# Mutations at the interface of a minibinder and a phage integrase

The target was a phage integrase from an unclassified Synechococcus.

Target sequence: MSKQPKNSQPKSSIYALQDSEILELLAALPQSTMGRRYGFAFQLMATYGLRAAELRYLQVRNQESELWLRARRHGTEHSFRSSESCKLEAVPVVNIDGIPQEWNLVARVAMGERLPPLGSDSEASQHLESYLNDRPVWREVQNKALRFGEQAMVNSFRQRYACTAHNLCDTDGSTDTQL

Starting binder sequence: MERIRRLMRALLEVPPGEEFQDLAAELYLELKAAGSKDADRQELVRTIFEKGEDVELVRRIIRIILAQ

In silico complex, binder last:
């Protein structure tokens, strides 16, 4: 049994990472400054459904209890989500026993933990993908995604969020995309 | 004017620490984007990726490249 069959995939054919694949990838990162920074980026994308370009526009509010995405100037990434800042909701990654992983991401953003180099807004996905492409574990995920006729890419961390949030909704049989 | 060579020179002068690692990560990405087939540059990419905390090793490879 490879995946939950309730996955109402968007028409984009982007592979949604399984939580076990996220955990395996994170465990395979080097225990180095660079590995920790990329791990932080991937944890944020998976947990909050963020695009790569959104990572540097995070704000902490309400005494370190809330994570928000800033509104930003309309630019090379067109519009992110809206002209207003929006509060982000966590969907924690869970281990094989269903236990939510406690990564303390809001606190780590509040403390200013550094992100990996993202370049411009339009370069951010490519920069993260370049790092992923050097990981053997990532290549295994890419091969698995191809067997489903899908593409694993850095946005697959965000796609995990979208698919997991949809499955938590009590809307059996629905194919609507929540994003 | 080659940004890669400027990053390499900066890595020879910046003290080890957070700034070194910031510049090393940028150099890594620039080298990957350039797609060079030069063996020393490819070794530098691997060294930053695998052993970036070993500042002296990274610098040694940079010196070899810049001496050419």
């Amino acid at each position: 049994m490879s995946k939950q069959p309730k996955n109402s995939q968007p028409k984009s054919s982007i592979y949604a990472l399984q939580d076990s694949e996220i955990l395996e990838l994170l465990a395979a990162l080097p225990q180095s400054t660079m590995g920790r920074r990329y791990g932080f980026a991937f944890q944020l994308m998976a947990t909050y459904g963020l695009r790569a370009a959104e990572l540097r526009y995070l704000q902490v509010r309400n005494q370190e209890s809330e994570l928000w995405l800033r509104a930003r100037r309309h630019g090379t990434e067109h519009s992110f989500r809206s002209s207003e800042s929006c509060k982000l909701e966590a969907v924690p990654v869970v281990n094989i026993d269903g236990i939510p992983q406690e990564w303390n991401l809001v606190a780590r953003v509040a403390m200013g933990e550094r992100l990996p180099p993202l370049g411009s807004d339009s370069e951010a996905s490519q920069h993260l993908e370049s790092y992923l492409n050097d990981r053997p574990v990532w290549r295994e995920v890419q091969n698995k995604a191809l067997r489903f006729g899908e593409q694993a890419m850095v946005n697959s961390f965000r796609q995990r969020y979208a698919c997991t949030a949809h499955n938590l909704c009590d809307t059996d049989g629905s194919t609507d995309t929540q994003l | 004017m080659e940004r890669i060579r400027r990053l390499m020179r900066a890595l020879l002068e910046v003290p080890p620490g957070e700034e070194f690692q910031d510049l090393a990560a940028e150099l890594y990405l620039e080298l990957k984007a350039a797609g060079s087939k030069d063996a020393d540059r490819q070794e530098l990419v691997r060294t930053i990726f695998e052993k970036g905390e070993d500042v002296e090793l990274v610098r040694r490879i940079i010196r070899i490249i810049l001496a050419q």

All structures and binding effects described here came from computation rather than measurement.

## Binder helices 2 and 3 and the adjoining loops

In step 1, with Asp22Phe + Ala25Leu + Phe49Asn in the binder, predicted binding stayed about level. Helix 2 became more hydrophobic and helix 3 more polar, but neither this variant nor the starting design could be placed reliably on the target. The starting design remained the parent sequence.

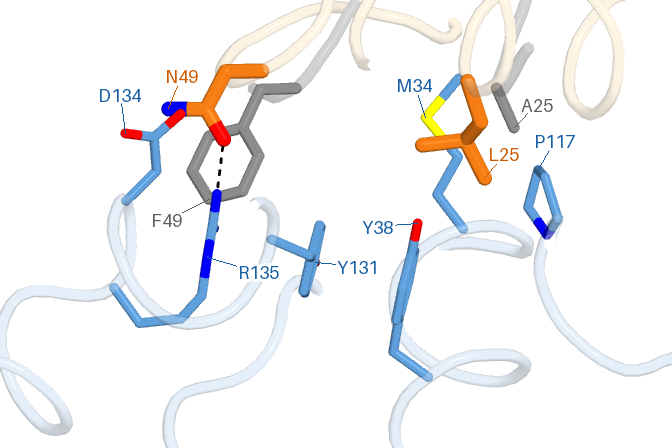
Phe49Asn and Ala25Leu near target Met34, Pro117 and Tyr131, with old side chains in gray, new ones in orange and target residues in blue. Only one of the repeated predictions is pictured each time, with dashes for its possible hydrogen bonds; the description keeps to bonds found in a majority of the models.

In step 2, Ala25Val + Tyr28His + Lys32Met was expected to weaken the complex and was dropped. These helix 2 mutations added branching, shrank an aromatic ring and removed a charge. With the binding mode still uncertain, no contact explained the decline.

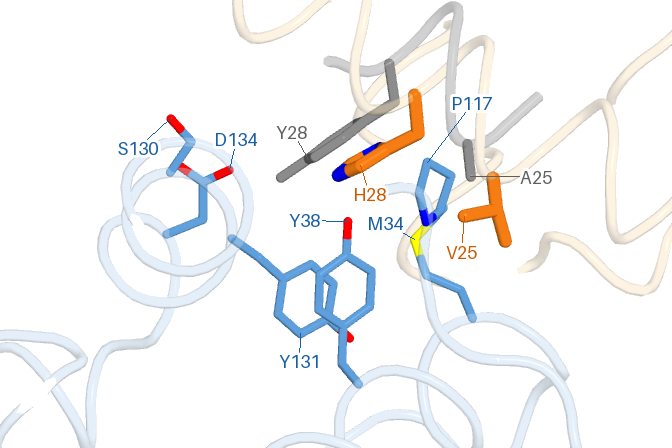
Tyr28His and Ala25Val with target Met34, Pro117 and Asp134.

The step 3 variant, Glu26Trp + Glu53Ile, was predicted to be an impaired binder and was also discarded. Hydrophobic residues replaced acids in helix 2 and a loop, again without a dependable structure to interpret.

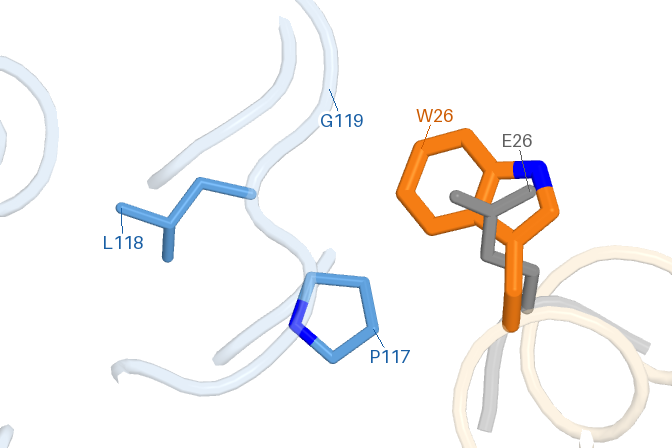
Glu26Trp with target Pro117, Leu118 and Gly119.

With Phe49Asp + Val58Ile in step 4, predicted binding rose sharply, and the variant became the parent sequence. A defined binding mode emerged: Asp49 in helix 3 formed a salt bridge with target Arg135, a hydrogen bond to target Tyr131 and, through its backbone, another to target Ser32. Ile58 in helix 4 made no lasting target contact, so Asp49 was the likelier cause, although the two were not separated.

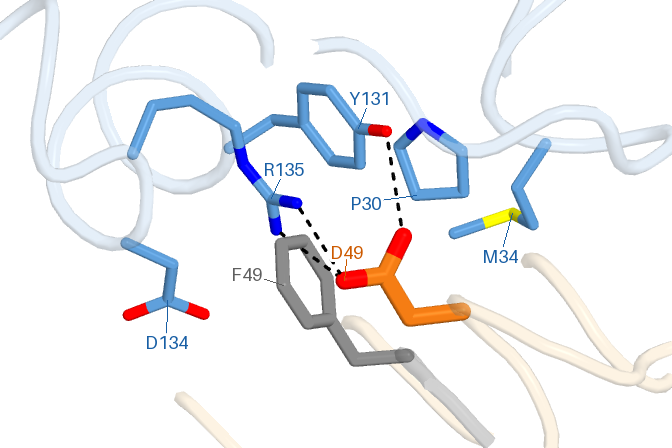
Phe49Asp with target Tyr131, Asp134 and Arg135.

In step 5, Asp38Asn + Asp49Phe was expected to weaken the complex greatly and was rejected. Binder loop position 38 had no persistent target contact in either form. Phe49 lay against target Tyr131, Asp134 and Arg135 without the aspartate's polar bonds, and binder Glu53 lost its salt bridge to target Arg36. Aromatic packing appeared a poor substitute for charge pairing.

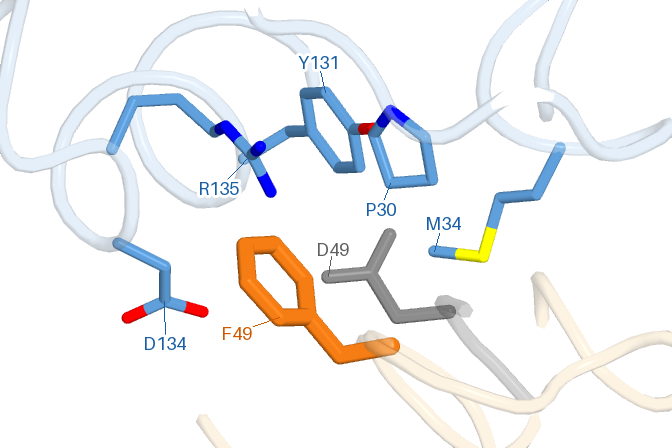
Asp49Phe with target Tyr131, Asp134 and Arg135.

## The face of binder helix 2

The step 6 variant, Asp22Thr + Leu29Asn, was modelled as a poorer binder and was not kept. Asp22 had formed salt bridges with target Arg37 and Arg114, whereas Thr22 only hydrogen-bonded to Arg37. Leu29 had rested on target Pro117 and His127, which Asn29 merely grazed. Either the lost charge or the looser packing could have been responsible.

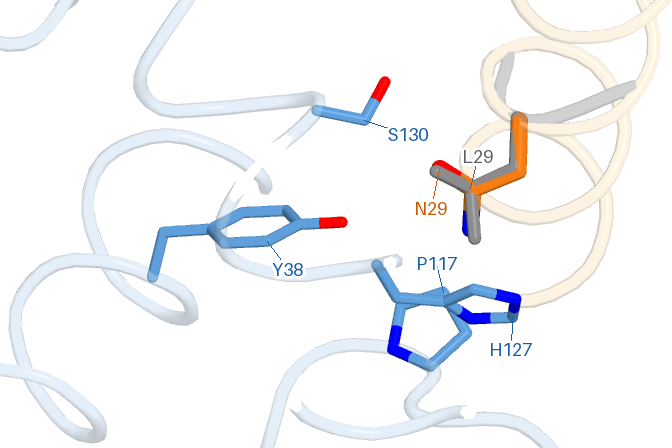
Leu29Asn with target Tyr38, Pro117 and His127.

With Ala25Phe alone in step 7, computed binding fell steeply, so alanine stayed. Ala25 had touched only target Pro117, while the ring also reached target Thr33, Met34 and Arg37. Elsewhere, binder Lys32 lost its hydrogen bond to target Ser130. Despite its wider contacts, the bulky side chain probably disturbed the seating of the helix.

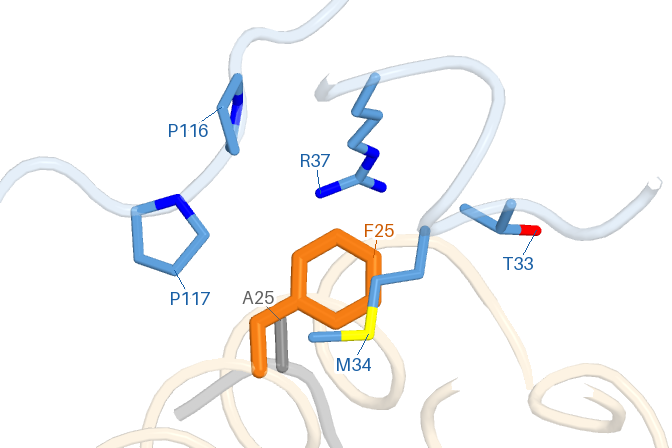
Ala25Phe with target Thr33, Met34, Arg37 and Pro117.

In step 8, Glu18Ala + Ala25Ile + Lys32Tyr was predicted to weaken the complex severely and was discarded. Ala18 lost the salt bridge to target Arg37, and Ile25 extended to target Met34 and Tyr38. Tyr32 only leaned on target Ser130 and Asp134, where lysine had made hydrogen bonds and a salt bridge, respectively. Lost charge pairs and added bulk were both plausible causes.

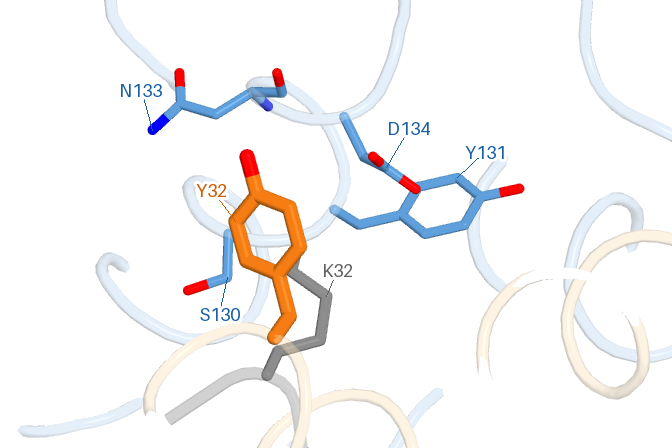
Lys32Tyr with target Ser130 and Asp134.

## Binder helix 3 and the following loop

The step 9 variant, Asp49Glu, was predicted to be a roughly equivalent binder, and the parent sequence stood. Glutamate kept the backbone bond to target Ser32 and the salt bridge to target Arg135. It touched target Tyr131 without hydrogen bonding and approached the like charge of target Asp134. The preserved bonds may have made the extra length tolerable.

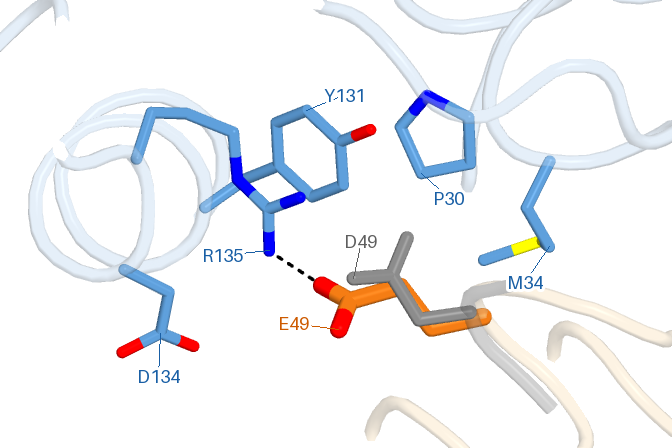
Asp49Glu with target Tyr131, Asp134 and Arg135.

With Glu53Leu in step 10, predicted binding dropped sharply, and glutamate was retained. Glu53 had lain against target Ser32, hydrogen-bonded to the backbone and side chain of target Thr33, and paired with target Arg36. Leucine only brushed Thr33. Because the two residues are similar in size, the loss pointed to the carboxylate.

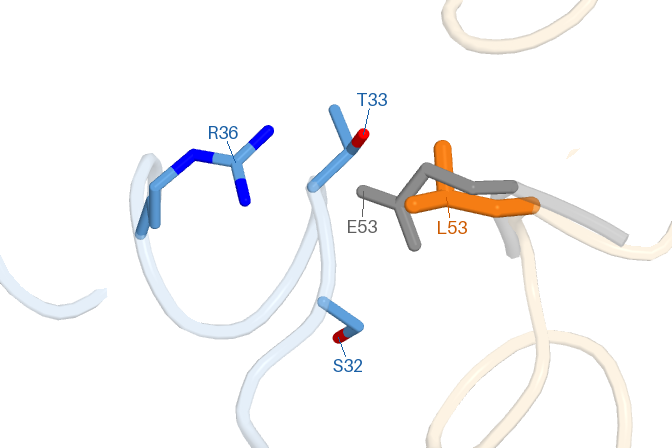
Glu53Leu with target Ser32, Thr33 and Arg36.

In step 11, Asp49Trp was expected to weaken the complex greatly and was rejected. The parent's bonds to target Ser32, Tyr131 and Arg135 gave way to an uncertain binding mode. Set beside the tolerated glutamate, this single mutation suggested that the site preferred an acid to a large neutral ring.

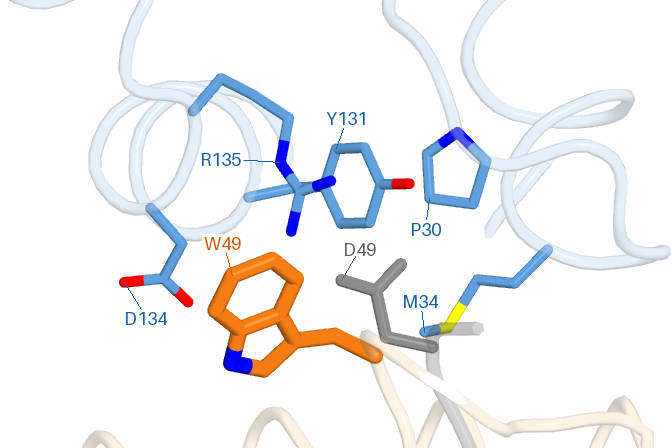
Asp49Trp with target Met34, Tyr131 and Arg135.

## The middle of helix 2 and the surrounding salt bridges

The step 12 variant, Ala25Glu + Leu29Ala + Asp49Ser, was computed to be a far poorer binder and was dropped. It had no reliable placement. The mutations put a charge where alanine had met target Pro117, trimmed the side chain that had covered target Pro117 and His127, and removed the partner of target Arg135. Their separate costs were unresolved.

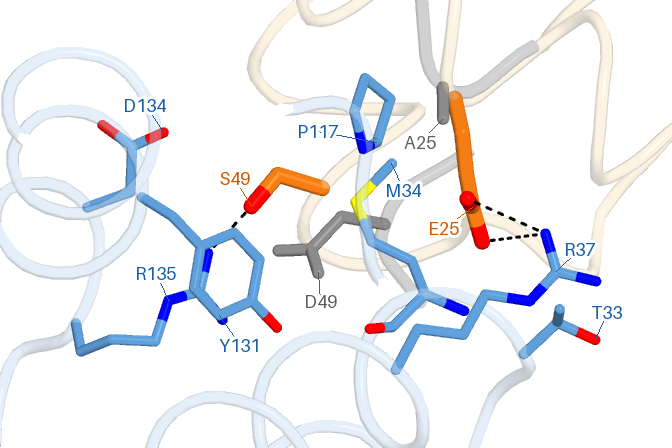
Asp49Ser and Ala25Glu with target Pro117, Tyr131 and Arg135.

With Ala25Trp + Glu53Leu in step 13, modelled binding fell heavily, and neither mutation was kept. No clear docking remained. Glu53Leu, which removed the partner of target Arg36, had already been costly alone, and tryptophan may have added crowding near target Pro117.

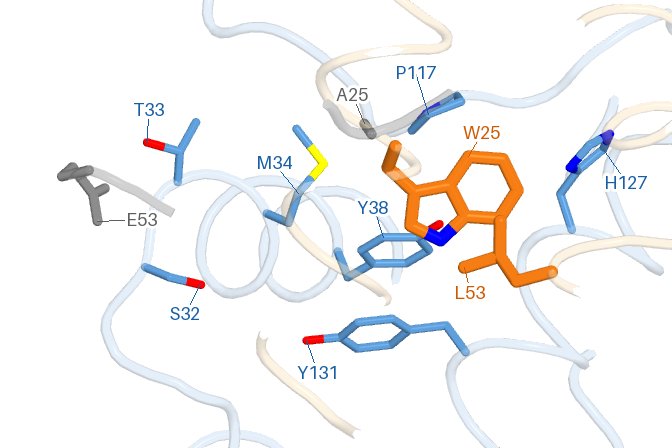
Ala25Trp and Glu53Leu with target Ser32, Thr33 and Pro117.

In step 14, Asp22Tyr + Tyr28Ala was expected to weaken the complex severely and was discarded. Asp22 had bridged target Arg37 and Arg114, while Tyr28 had nestled against target Met34 and Tyr131 and hydrogen-bonded to target Asp134. The variant could not be positioned with confidence, and either loss might have accounted for this.

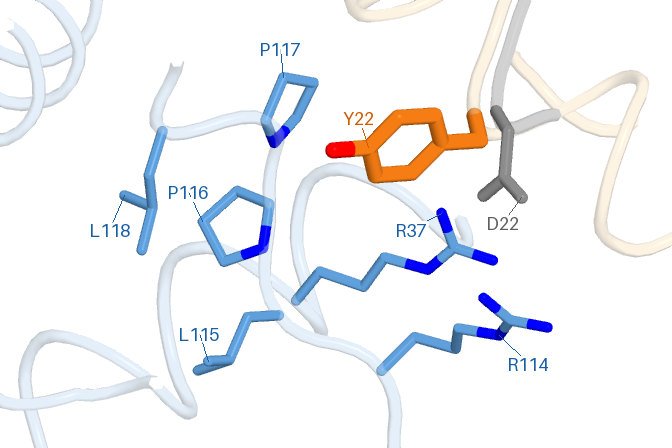
Asp22Tyr with target Arg37, Arg114 and Pro117.

## The edges of the interface

The step 15 variant, Ala33Lys, was predicted to be an improved binder and became the parent sequence. Ala33 in helix 2 had made no sustained contact, whereas lysine reached target His127. Its longer side chain probably extended the packed surface.

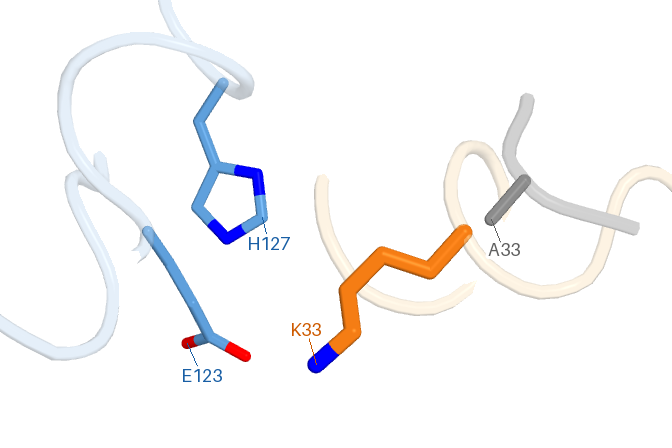
Ala33Lys with target Glu123 and His127.

With Lys51His in step 16, predicted binding stayed about level, and lysine was kept. This loop residue had only skimmed target Ser32, and histidine made no stable contact, so little seemed to be at stake.

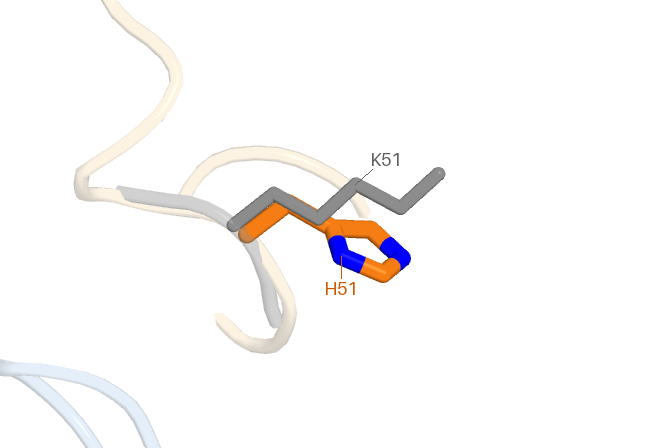
Lys51His, with no target residue close enough to be drawn.

In step 17, Glu18Gln + Gln21Glu + Leu29Val was expected to strengthen the complex and was adopted. Gln18 gave up salt bridges to target Arg37 and Arg114 but still lay against the latter. Glu21 took up the pairing with Arg37 while staying on target Thr33, and Val29 preserved the packing on target Pro117 and His127. Elsewhere, binder Glu26 and Lys32 gained packing on target Pro117 and Ser130, respectively, and binder Lys33 paired with target Glu123. No single mutation could be credited.

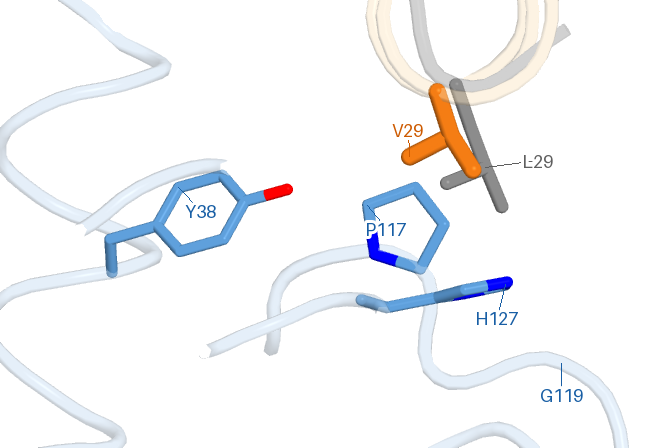
Leu29Val with target Tyr38, Pro117 and His127.

## The interface as a whole

The best design came from step 17 and was predicted to bind far better than the start. It carried Glu18Gln + Gln21Glu + Leu29Val + Ala33Lys + Phe49Asp + Val58Ile.

Final binder sequence: MERIRRLMRALLEVPPGQEFEDLAAELYVELKKAGSKDADRQELVRTIDEKGEDVELIRRIIRIILAQ

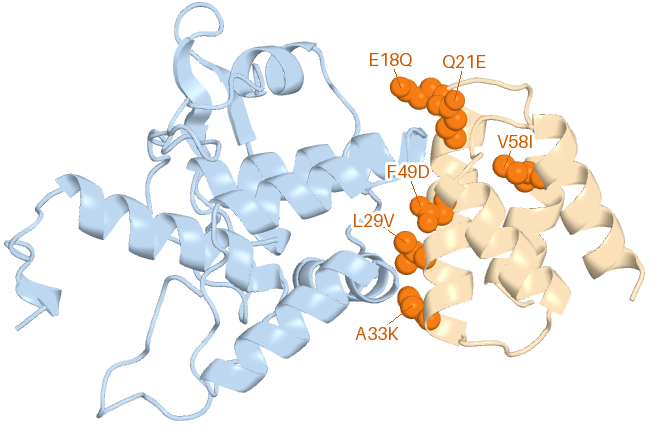
The final complex, with the target in pale blue, the binder in pale orange and side chains that differ from the start as orange spheres.

The predictions favored binder acids facing the target's arginines: Asp or Glu at position 49 for Arg135, Glu53 for Arg36, Glu21 for Arg37, and Asp22 for Arg37 and Arg114. In the middle of binder helix 2, they favored a small Ala25 on target Pro117 and an aliphatic Leu or Val at position 29 on target Pro117 and His127. The preferred design also held Tyr28 against target Met34 and Tyr131, with binder Lys32 and Lys33 meeting target Asp134 and Glu123. Single mutations supported the choices at binder positions 25, 33, 49 and 53, while the rest were inferred from contacts and combined mutations.

The predictions most clearly disfavored aromatic bulk at binder position 25 and hydrophobic replacements for the acids at 49 and 53, even where the new side chain still packed against the target.